Student: The target is a lipid/polyisoprenoid-binding YceI-like domain-containing protein from Pseudomonadota.

Target sequence: MSHVQRPGLSRRLLPLLLIPLGLQAGMARAETQHLTLDGHNARSSLHAKSLLGDVDGSFGQVSGSLDYDLSAQTCKVDMSMQVESLQVGRPIMRKLMMSSALLDAGKYPTMHFTGHCVPLVRNGKVITQLVGDLTMRDQTHPVTFITEMIFHHNTLVKLRSSTTFDQRRWGVSTMLHTVHPMVSSTAEITLDADAPATSATRTAKT

Starting nanobody, numbered sequentially: DVQLQASGGGSVQAGGSLRLSCVASQNVSSIFAMGWYRQVPGSQRERVALISRHHIHYAGSVEGRFTISRDNAKNSIYLQMNNLKPEDSAVYYCRALYDSAYWGQGTQVTVSS

The predicted pose of the binder on its target:
Amino acid sequence: MSHVQRPGLSRRLLPLLLIPLGLQAGMARAETQHLTLDGHNARSSLHAKSLLGDVDGSFGQVSGSLDYDLSAQTCKVDMSMQVESLQVGRPIMRKLMMSSALLDAGKYPTMHFTGHCVPLVRNGKVITQLVGDLTMRDQTHPVTFITEMIFHHNTLVKLRSSTTFDQRRWGVSTMLHTVHPMVSSTAEITLDADAPATSATRTAKT
Amino acid sequence: DVQLQASGGGSVQAGGSLRLSCVASQNVSSIFAMGWYRQVPGSQRERVALISRHHIHYAGSVEGRFTISRDNAKNSIYLQMNNLKPEDSAVYYCRALYDSAYWGQGTQVTVSS
Repeated sequence: MSHVQRPGLSRRLLPLLLIPLGLQAGMARAETQHLTLDGHNARSSLHAKSLLGDVDGSFGQVSGSLDYDLSAQTCKVDMSMQVESLQVGRPIMRKLMMSSALLDAGKYPTMHFTGHCVPLVRNGKVITQLVGDLTMRDQTHPVTFITEMIFHHNTLVKLRSSTTFDQRRWGVSTMLHTVHPMVSSTAEITLDADAPATSATRTAKT
Repeated sequence: DVQLQASGGGSVQAGGSLRLSCVASQNVSSIFAMGWYRQVPGSQRERVALISRHHIHYAGSVEGRFTISRDNAKNSIYLQMNNLKPEDSAVYYCRALYDSAYWGQGTQVTVSS
């Protein structure tokens, strides 16, 4: 007569089977990525219609930061453009744009945008909105960009944001008969797209 | 989620100074951008100053008179307001851009002639 009953022996095996599943579900890593913006990785451009032909300009001096987290679907942008760095194909048009009638670059040397991403589902499509405030001249007003995320091998390689805004809200009023008041704005941010797929996935646990 | 507590408002005569404070519930070094807005009844909120990792920006009407600063040890930002004018009278709000935008309670600033 012997008691060979051993309670608890079988219970140790059950915790081992459950841990891997919980770790898989709970180990998805959200990580905010930080990118310093400059003229090498960021471009900001404007397009406007005019009676003298379309105006296309791009800023040569851009600075700021981008924080983003693909898992959380969040982004934050802080971006400045030096107005005097605006390059336009016609020198006379550039001089006009720097004048007090338009950008008034001597008085207002920078344009600035600060905003954050809001994901939106519309008509079965996921659209990323960049919602923020644009400062131009002495005025700050809300502006929303539509942002396209461009992937290569499941790695985010480029953000392209675009909008149209009424420049009259920023005090550009004396040129309405010559330049159309609606301005198209595009910003492109290039991430380090040539990184190997393992480093580009950001799946490394750190 | 960020909670913001603004303080330091009050009444002052033109030419005077005030210092506003805003305490955040999150470490301010982890907040992407913070700033001060003001509102006069019947108008939209106006951005007065912003501080981010790379930039400090001021509204043209306050540049040279107001200074925004950050104190990471106290989880706070400040707005030093010098040479105050009657047109600076408003309710001042602290704002933080973290995972989204958050607002503090307003603090009244009143500048008399």

Tutor: All structures and binding effects here are computed, not measured.

Student: Should Arg53→Tyr go forward into affinity maturation?

Tutor: No, it is predicted to undermine binding badly. The nanobody's Arg53, in CDR2, forms a salt bridge with the target's Asp67 and a hydrogen bond with its His34. The variant has no reliable pose, perhaps because tyrosine lacks the charge to pair with aspartate.

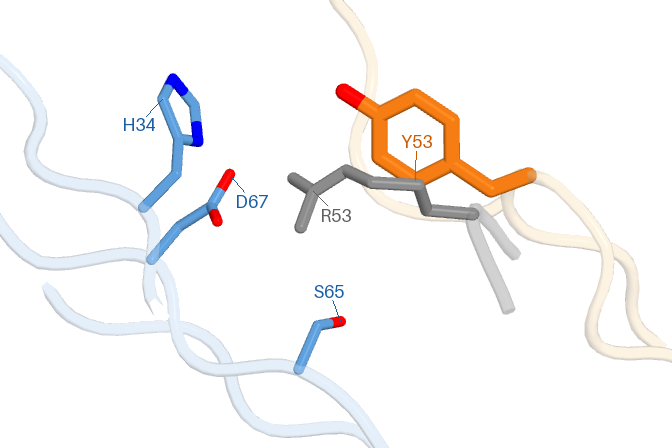
Arg53→Tyr overlaid on the earlier pose near target His34 and Asp67, with the old side chain gray, the new one orange and target residues blue. In every panel, a dashed line is a polar contact in that particular model; the description keeps to bonds found in a majority of the models.

Student: Is Leu50→Ile + Asp99→Lys something I'd regret ordering?

Tutor: Probably; predicted binding gets much worse. Leu50 in CDR2 only grazes target Asp78, His112 and Thr114, while Asp99 in CDR3 brushes target Thr74. One change moves a side-chain branch and the other reverses a charge. No convincing pose emerges, and neither can be blamed individually.

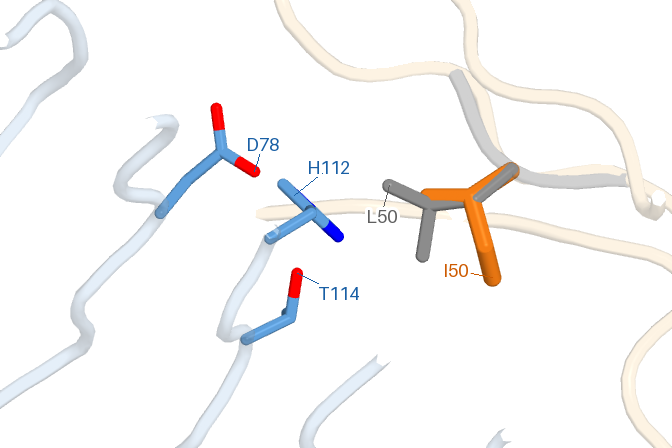
Leu50→Ile overlaid on the earlier pose near target Asp78, His112 and Thr114.

Student: Does His55→Phe bind less well than the template, the best design so far?

Tutor: Yes, far less well in the prediction. His55 in CDR2 hydrogen-bonds to target Ser63 and Asp78 and rests against Asp78 and Met79. Phenylalanine keeps a ring but has no nitrogens for those bonds, which may be why the variant cannot be placed with confidence.

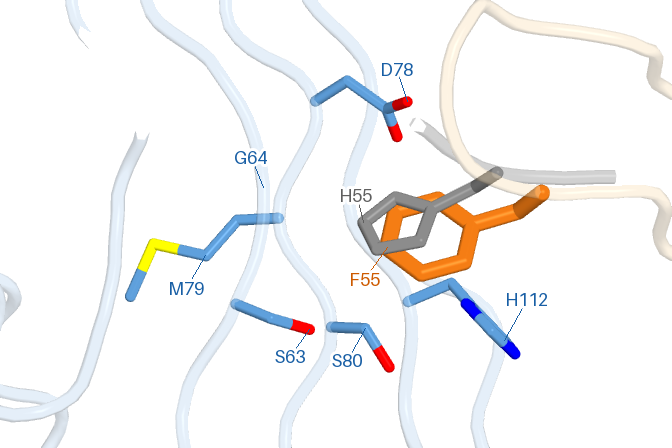
His55→Phe with target Ser63, Asp78 and Met79.

Student: Is Arg53→Ile predicted to bind more strongly?

Tutor: No, it appears to bind more weakly, and its pose is uncertain. Isoleucine can replace neither the salt bridge to target Asp67 nor the hydrogen bond to His34. As with tyrosine, the missing charge is a plausible cause.

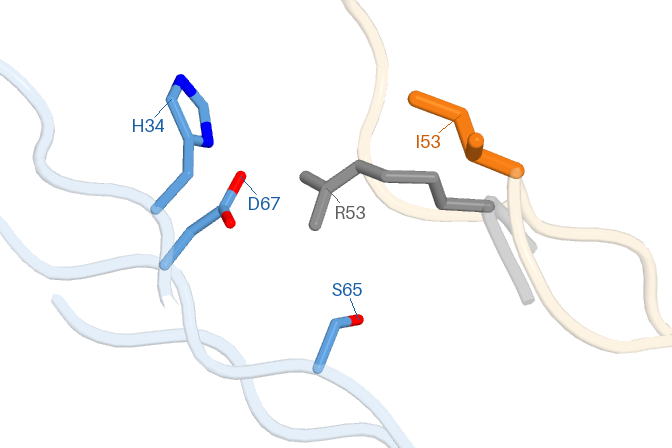
Arg53→Ile overlaid on the earlier pose near target His34 and Asp67.

Student: Does Ser52→Arg belong in affinity maturation?

Tutor: No, modelled binding falls sharply. Ser52 in CDR2 hydrogen-bonds to target Asp78. Arginine might seem a natural partner for that acid, but it yields no dependable pose. I suspect it is too long for a spot that serine already reaches.

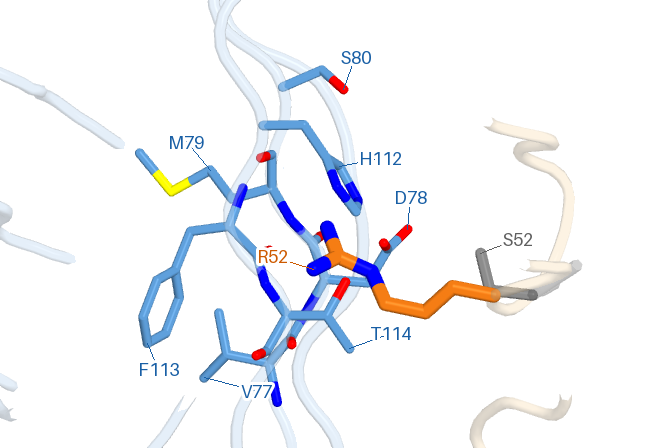
Ser52→Arg overlaid on the earlier pose near target Asp78, Ser80 and His112.

Student: Would I regret ordering Ser100→Thr?

Tutor: Probably; binding is expected to worsen. Ser100 in CDR3 only skims target His116, and threonine merely adds a methyl group, yet the pose becomes uncertain. So faint a contact doesn't explain the loss.

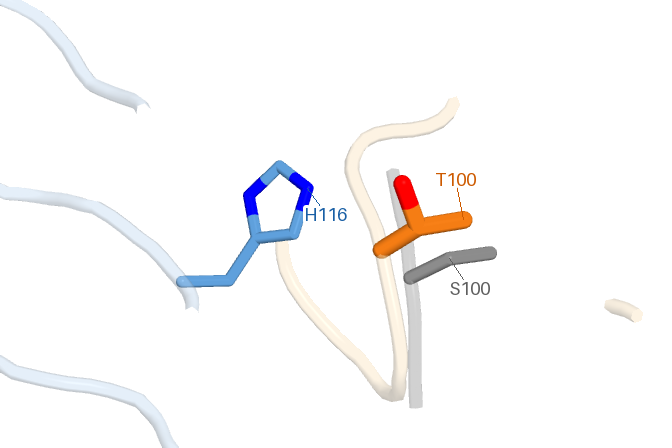
Ser100→Thr with target His116.

Student: Does Tyr98→Asp bind less well than the template?

Tutor: No, it is predicted to bind better. Tyr98 in CDR3 hydrogen-bonds to target Lys76 through its backbone. Aspartate instead forms a salt bridge with that lysine, and the nanobody's Leu97 gains packing against target Thr114. Matching the charge probably helps. Asp98 joins the template.

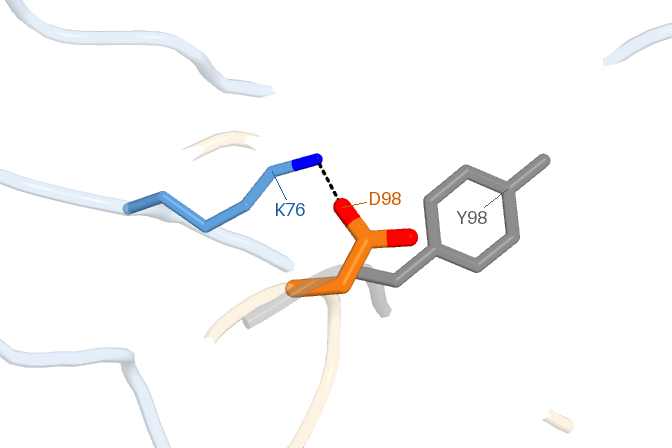
Tyr98→Asp with target Lys76.

Student: Is Asp99→Asn predicted to bind more strongly?

Tutor: No, it appears comparable. Asp99 lightly touches target Thr74, Lys76 and His116, whereas the neutral asparagine settles against Thr74. The charge here seems dispensable, and the template stays as it is.

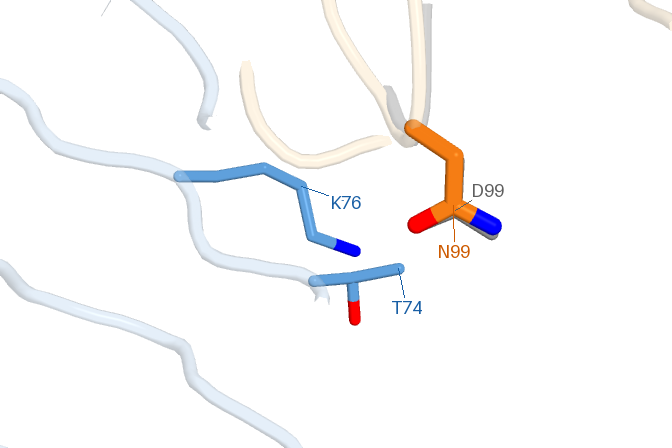
Asp99→Asn with target Thr74 and Lys76.

Student: Should I take His54→Ser into affinity maturation?

Tutor: Yes, it is predicted to boost binding greatly. His54 in CDR2 lies against target Gly64 and Ser65. Serine still packs against Gly64 and adds hydrogen bonds to that glycine's backbone and to Ser65. A small hydroxyl side chain can probably get closer to this strand than a ring can. Ser54 enters the template.

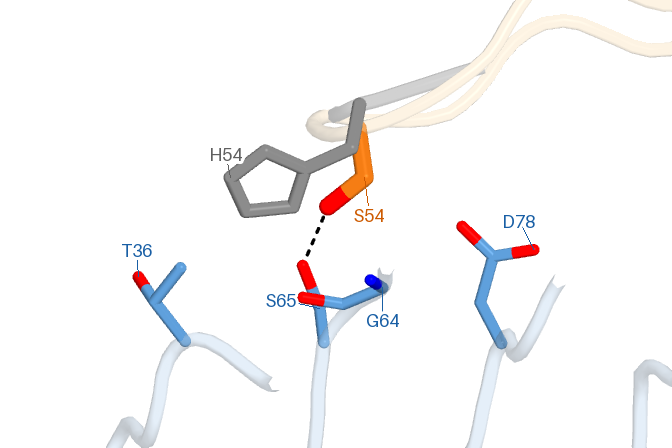
His54→Ser with target Gly64 and Ser65.

Student: With Ser54 in place, is Arg53→Ile an order I'd regret?

Tutor: Probably; computed binding gets much worse. In this template Arg53 hydrogen-bonds to target Ser65 and still pairs with Asp67. Isoleucine can do neither and again gives no trustworthy pose. The improved neighbor apparently doesn't make the arginine expendable.

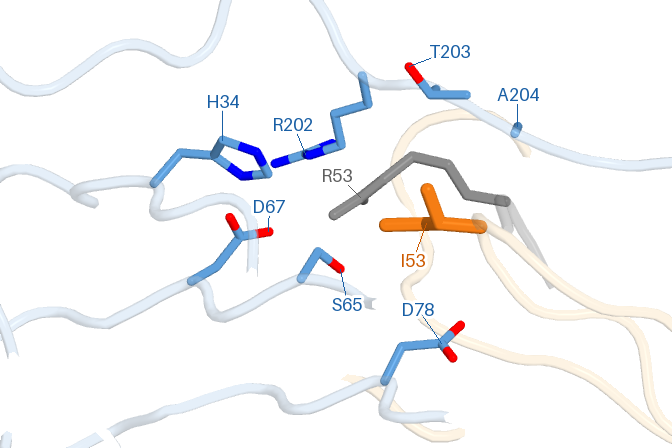
Arg53→Ile with target His34, Ser65 and Asp67.

Student: Does Ser52→Ile bind less well than the template?

Tutor: Yes, much less well, by prediction. It removes the hydroxyl that bonds to target Asp78, and no clear pose results. Isoleucine and arginine differ in chemistry but are both bulkier than serine, suggesting this position needs a small hydrogen-bonding group.

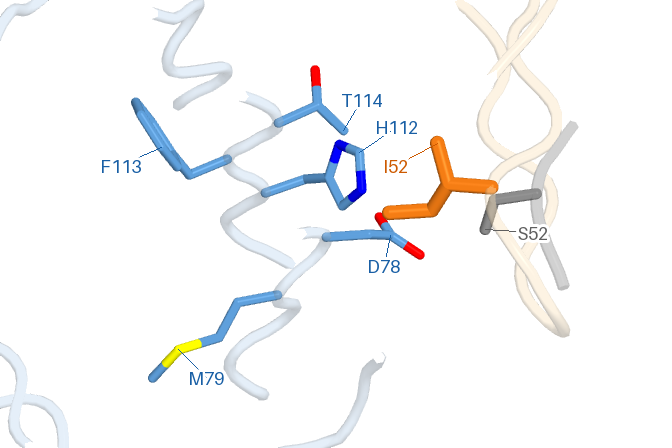
Ser52→Ile overlaid on the earlier pose near target Asp78, His112 and Thr114.

Student: Is Ala101→Asn predicted to bind more strongly?

Tutor: No, it appears weaker. Ala101 in CDR3 grazes target His116, while asparagine makes no lasting contact. The nanobody's Arg47 also loses its hydrogen bond to target Thr135, and its Leu97 stops packing against His116. The polar side chain may shift how the loop sits.

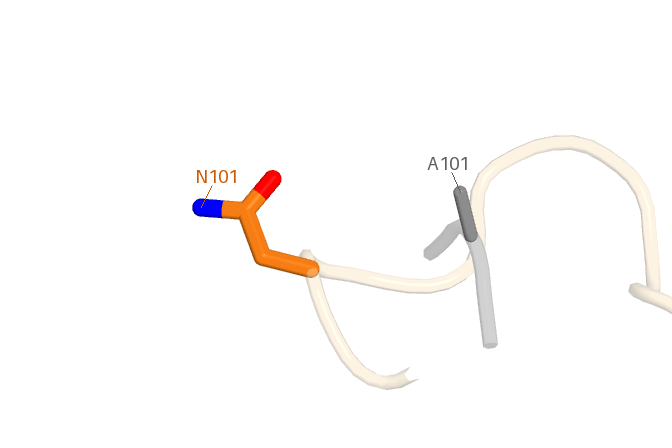
Ala101→Asn, with the old binder overlaid on the new pose and no target residue near enough to draw.

Student: Should Asp99→Asn + Ala101→Val go into affinity maturation?

Tutor: Yes, the pair seems to boost binding in the model. Position 99 trades glancing contacts with target Lys76 and His116 for packing against Thr74. Valine, like alanine, only brushes His116. Asn99 alone was neutral, but on an earlier template, and Val101 has not been tried alone, so the credit stays shared. Both join the template.

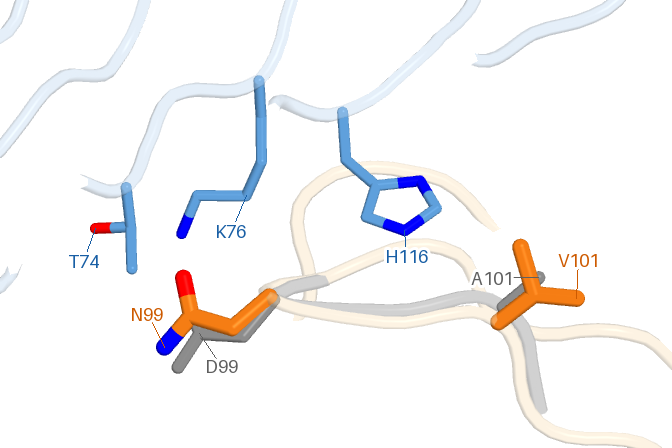
Asp99→Asn + Ala101→Val with target Thr74, Lys76 and His116.

Student: Would I be sorry I ordered Ala59→Met?

Tutor: No, it improves predicted binding. Ala59, at the end of CDR2, has no persistent target contact. The longer methionine just reaches Asp138 in a target loop, while the nanobody's Leu50 loses its packing against target Thr114. Those shifts don't really explain the gain. The template takes Met59.

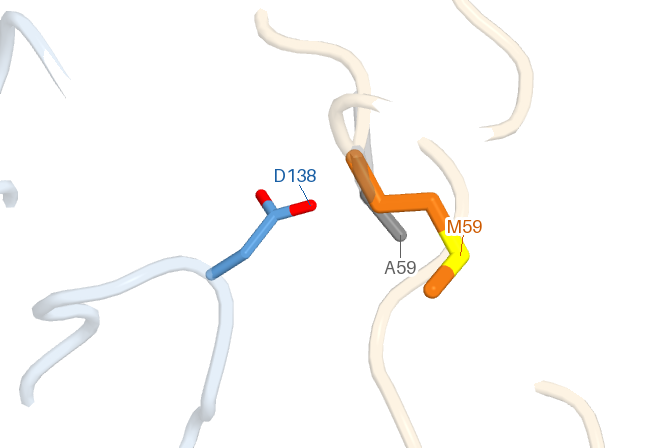
Ala59→Met with target Asp138.

Student: Does Leu97→Val bind less well than the template?

Tutor: No, it is expected to bind about as well. Leu97 in CDR3 covers target Thr114, Gly115 and His116; the shorter valine keeps only Gly115. The nanobody's Arg47 again loses its bond to target Thr135, so that bond seems inessential. The template keeps leucine.

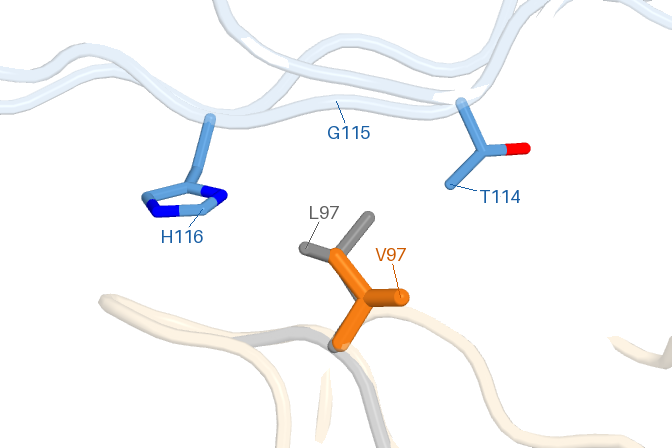
Leu97→Val with target Thr114, Gly115 and His116.

Student: Is Leu50→Ser predicted to bind more strongly?

Tutor: No, it appears to bind more weakly. Leu50 now packs against target His112, which serine hardly reaches. Losing that nonpolar surface against the histidine ring probably accounts for the drop, so leucine stays.

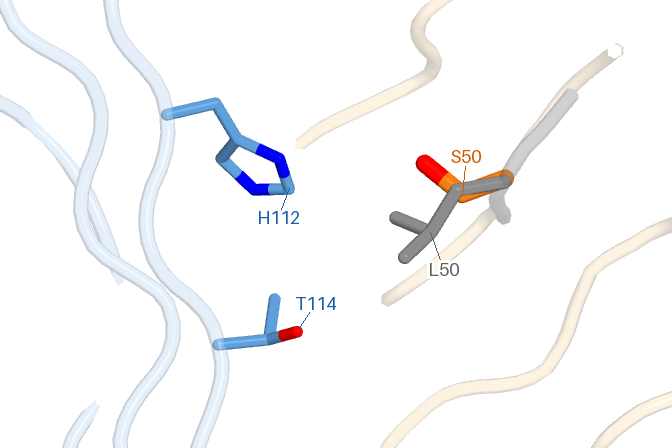
Leu50→Ser with target His112 and Thr114.

Student: Is Ser100→Gly one for affinity maturation?

Tutor: Optional; predicted binding seems unaffected. Glycine skims target His116 just as serine does, so the hydroxyl appears unnecessary. Given the threonine result, this position may tolerate shrinking better than branching. The template keeps serine.

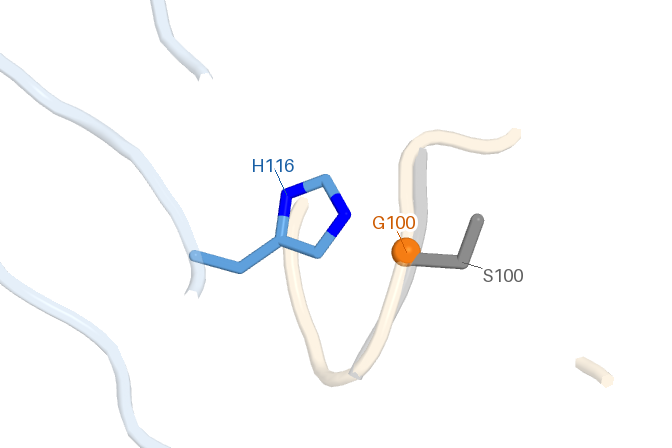
Ser100→Gly with target His116.

Student: Which design comes out best overall?

Tutor: The one carrying His54→Ser + Ala59→Met + Tyr98→Asp + Asp99→Asn + Ala101→Val, from round 14. It is predicted to bind far better than the starting nanobody, with a confidently modelled interface.

Its sequence: DVQLQASGGGSVQAGGSLRLSCVASQNVSSIFAMGWYRQVPGSQRERVALISRSHIHYMGSVEGRFTISRDNAKNSIYLQMNNLKPEDSAVYYCRALDNSVYWGQGTQVTVSS

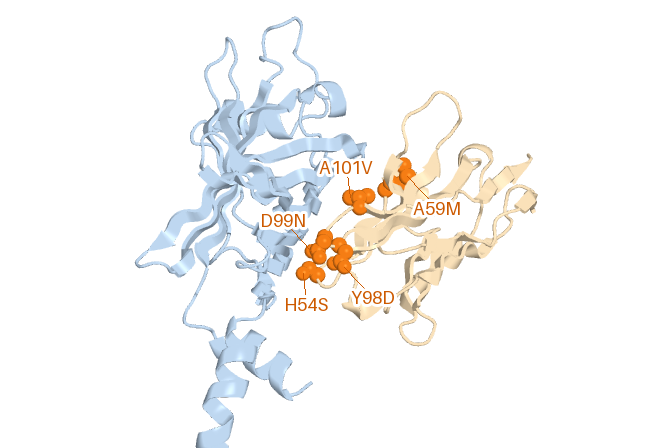
The whole final complex, with the target pale blue, the binder pale orange and the side chains that differ from the start as orange spheres.

Student: So what does this target want from a binder?

Tutor: The predictions favor polar and charged groups matched to its exposed strands. In CDR2, that means a small hydroxyl on Ser52 for target Asp78, a positive Arg53 for target Asp67 and Ser65, and a compact Ser54 for target Gly64 and Ser65. His55 supplies a hydrogen-bonding ring for target Ser63 and Asp78, and Leu50 supplies nonpolar bulk against target His112.

In CDR3, they favor an acid at 98 facing target Lys76, and either leucine or valine at 97 over target Gly115. Met59 and the Asn99 and Val101 pair also help, for less clear reasons.

Other contacts were never varied, so their importance is untested. The nanobody's Phe32 lies across the target's Ser65, Asp67 and Lys76 to Asp78. Its Tyr37 and Arg95 engage target Asp133, its Arg47 and His57 meet target His112, and its Gly60 backbone bonds to target Asp138.

The predictions argue against bulk at binder position 52, uncharged replacements at 53, phenylalanine at 55, serine at 50, threonine at 100, asparagine at 101, and Ile50 combined with Lys99.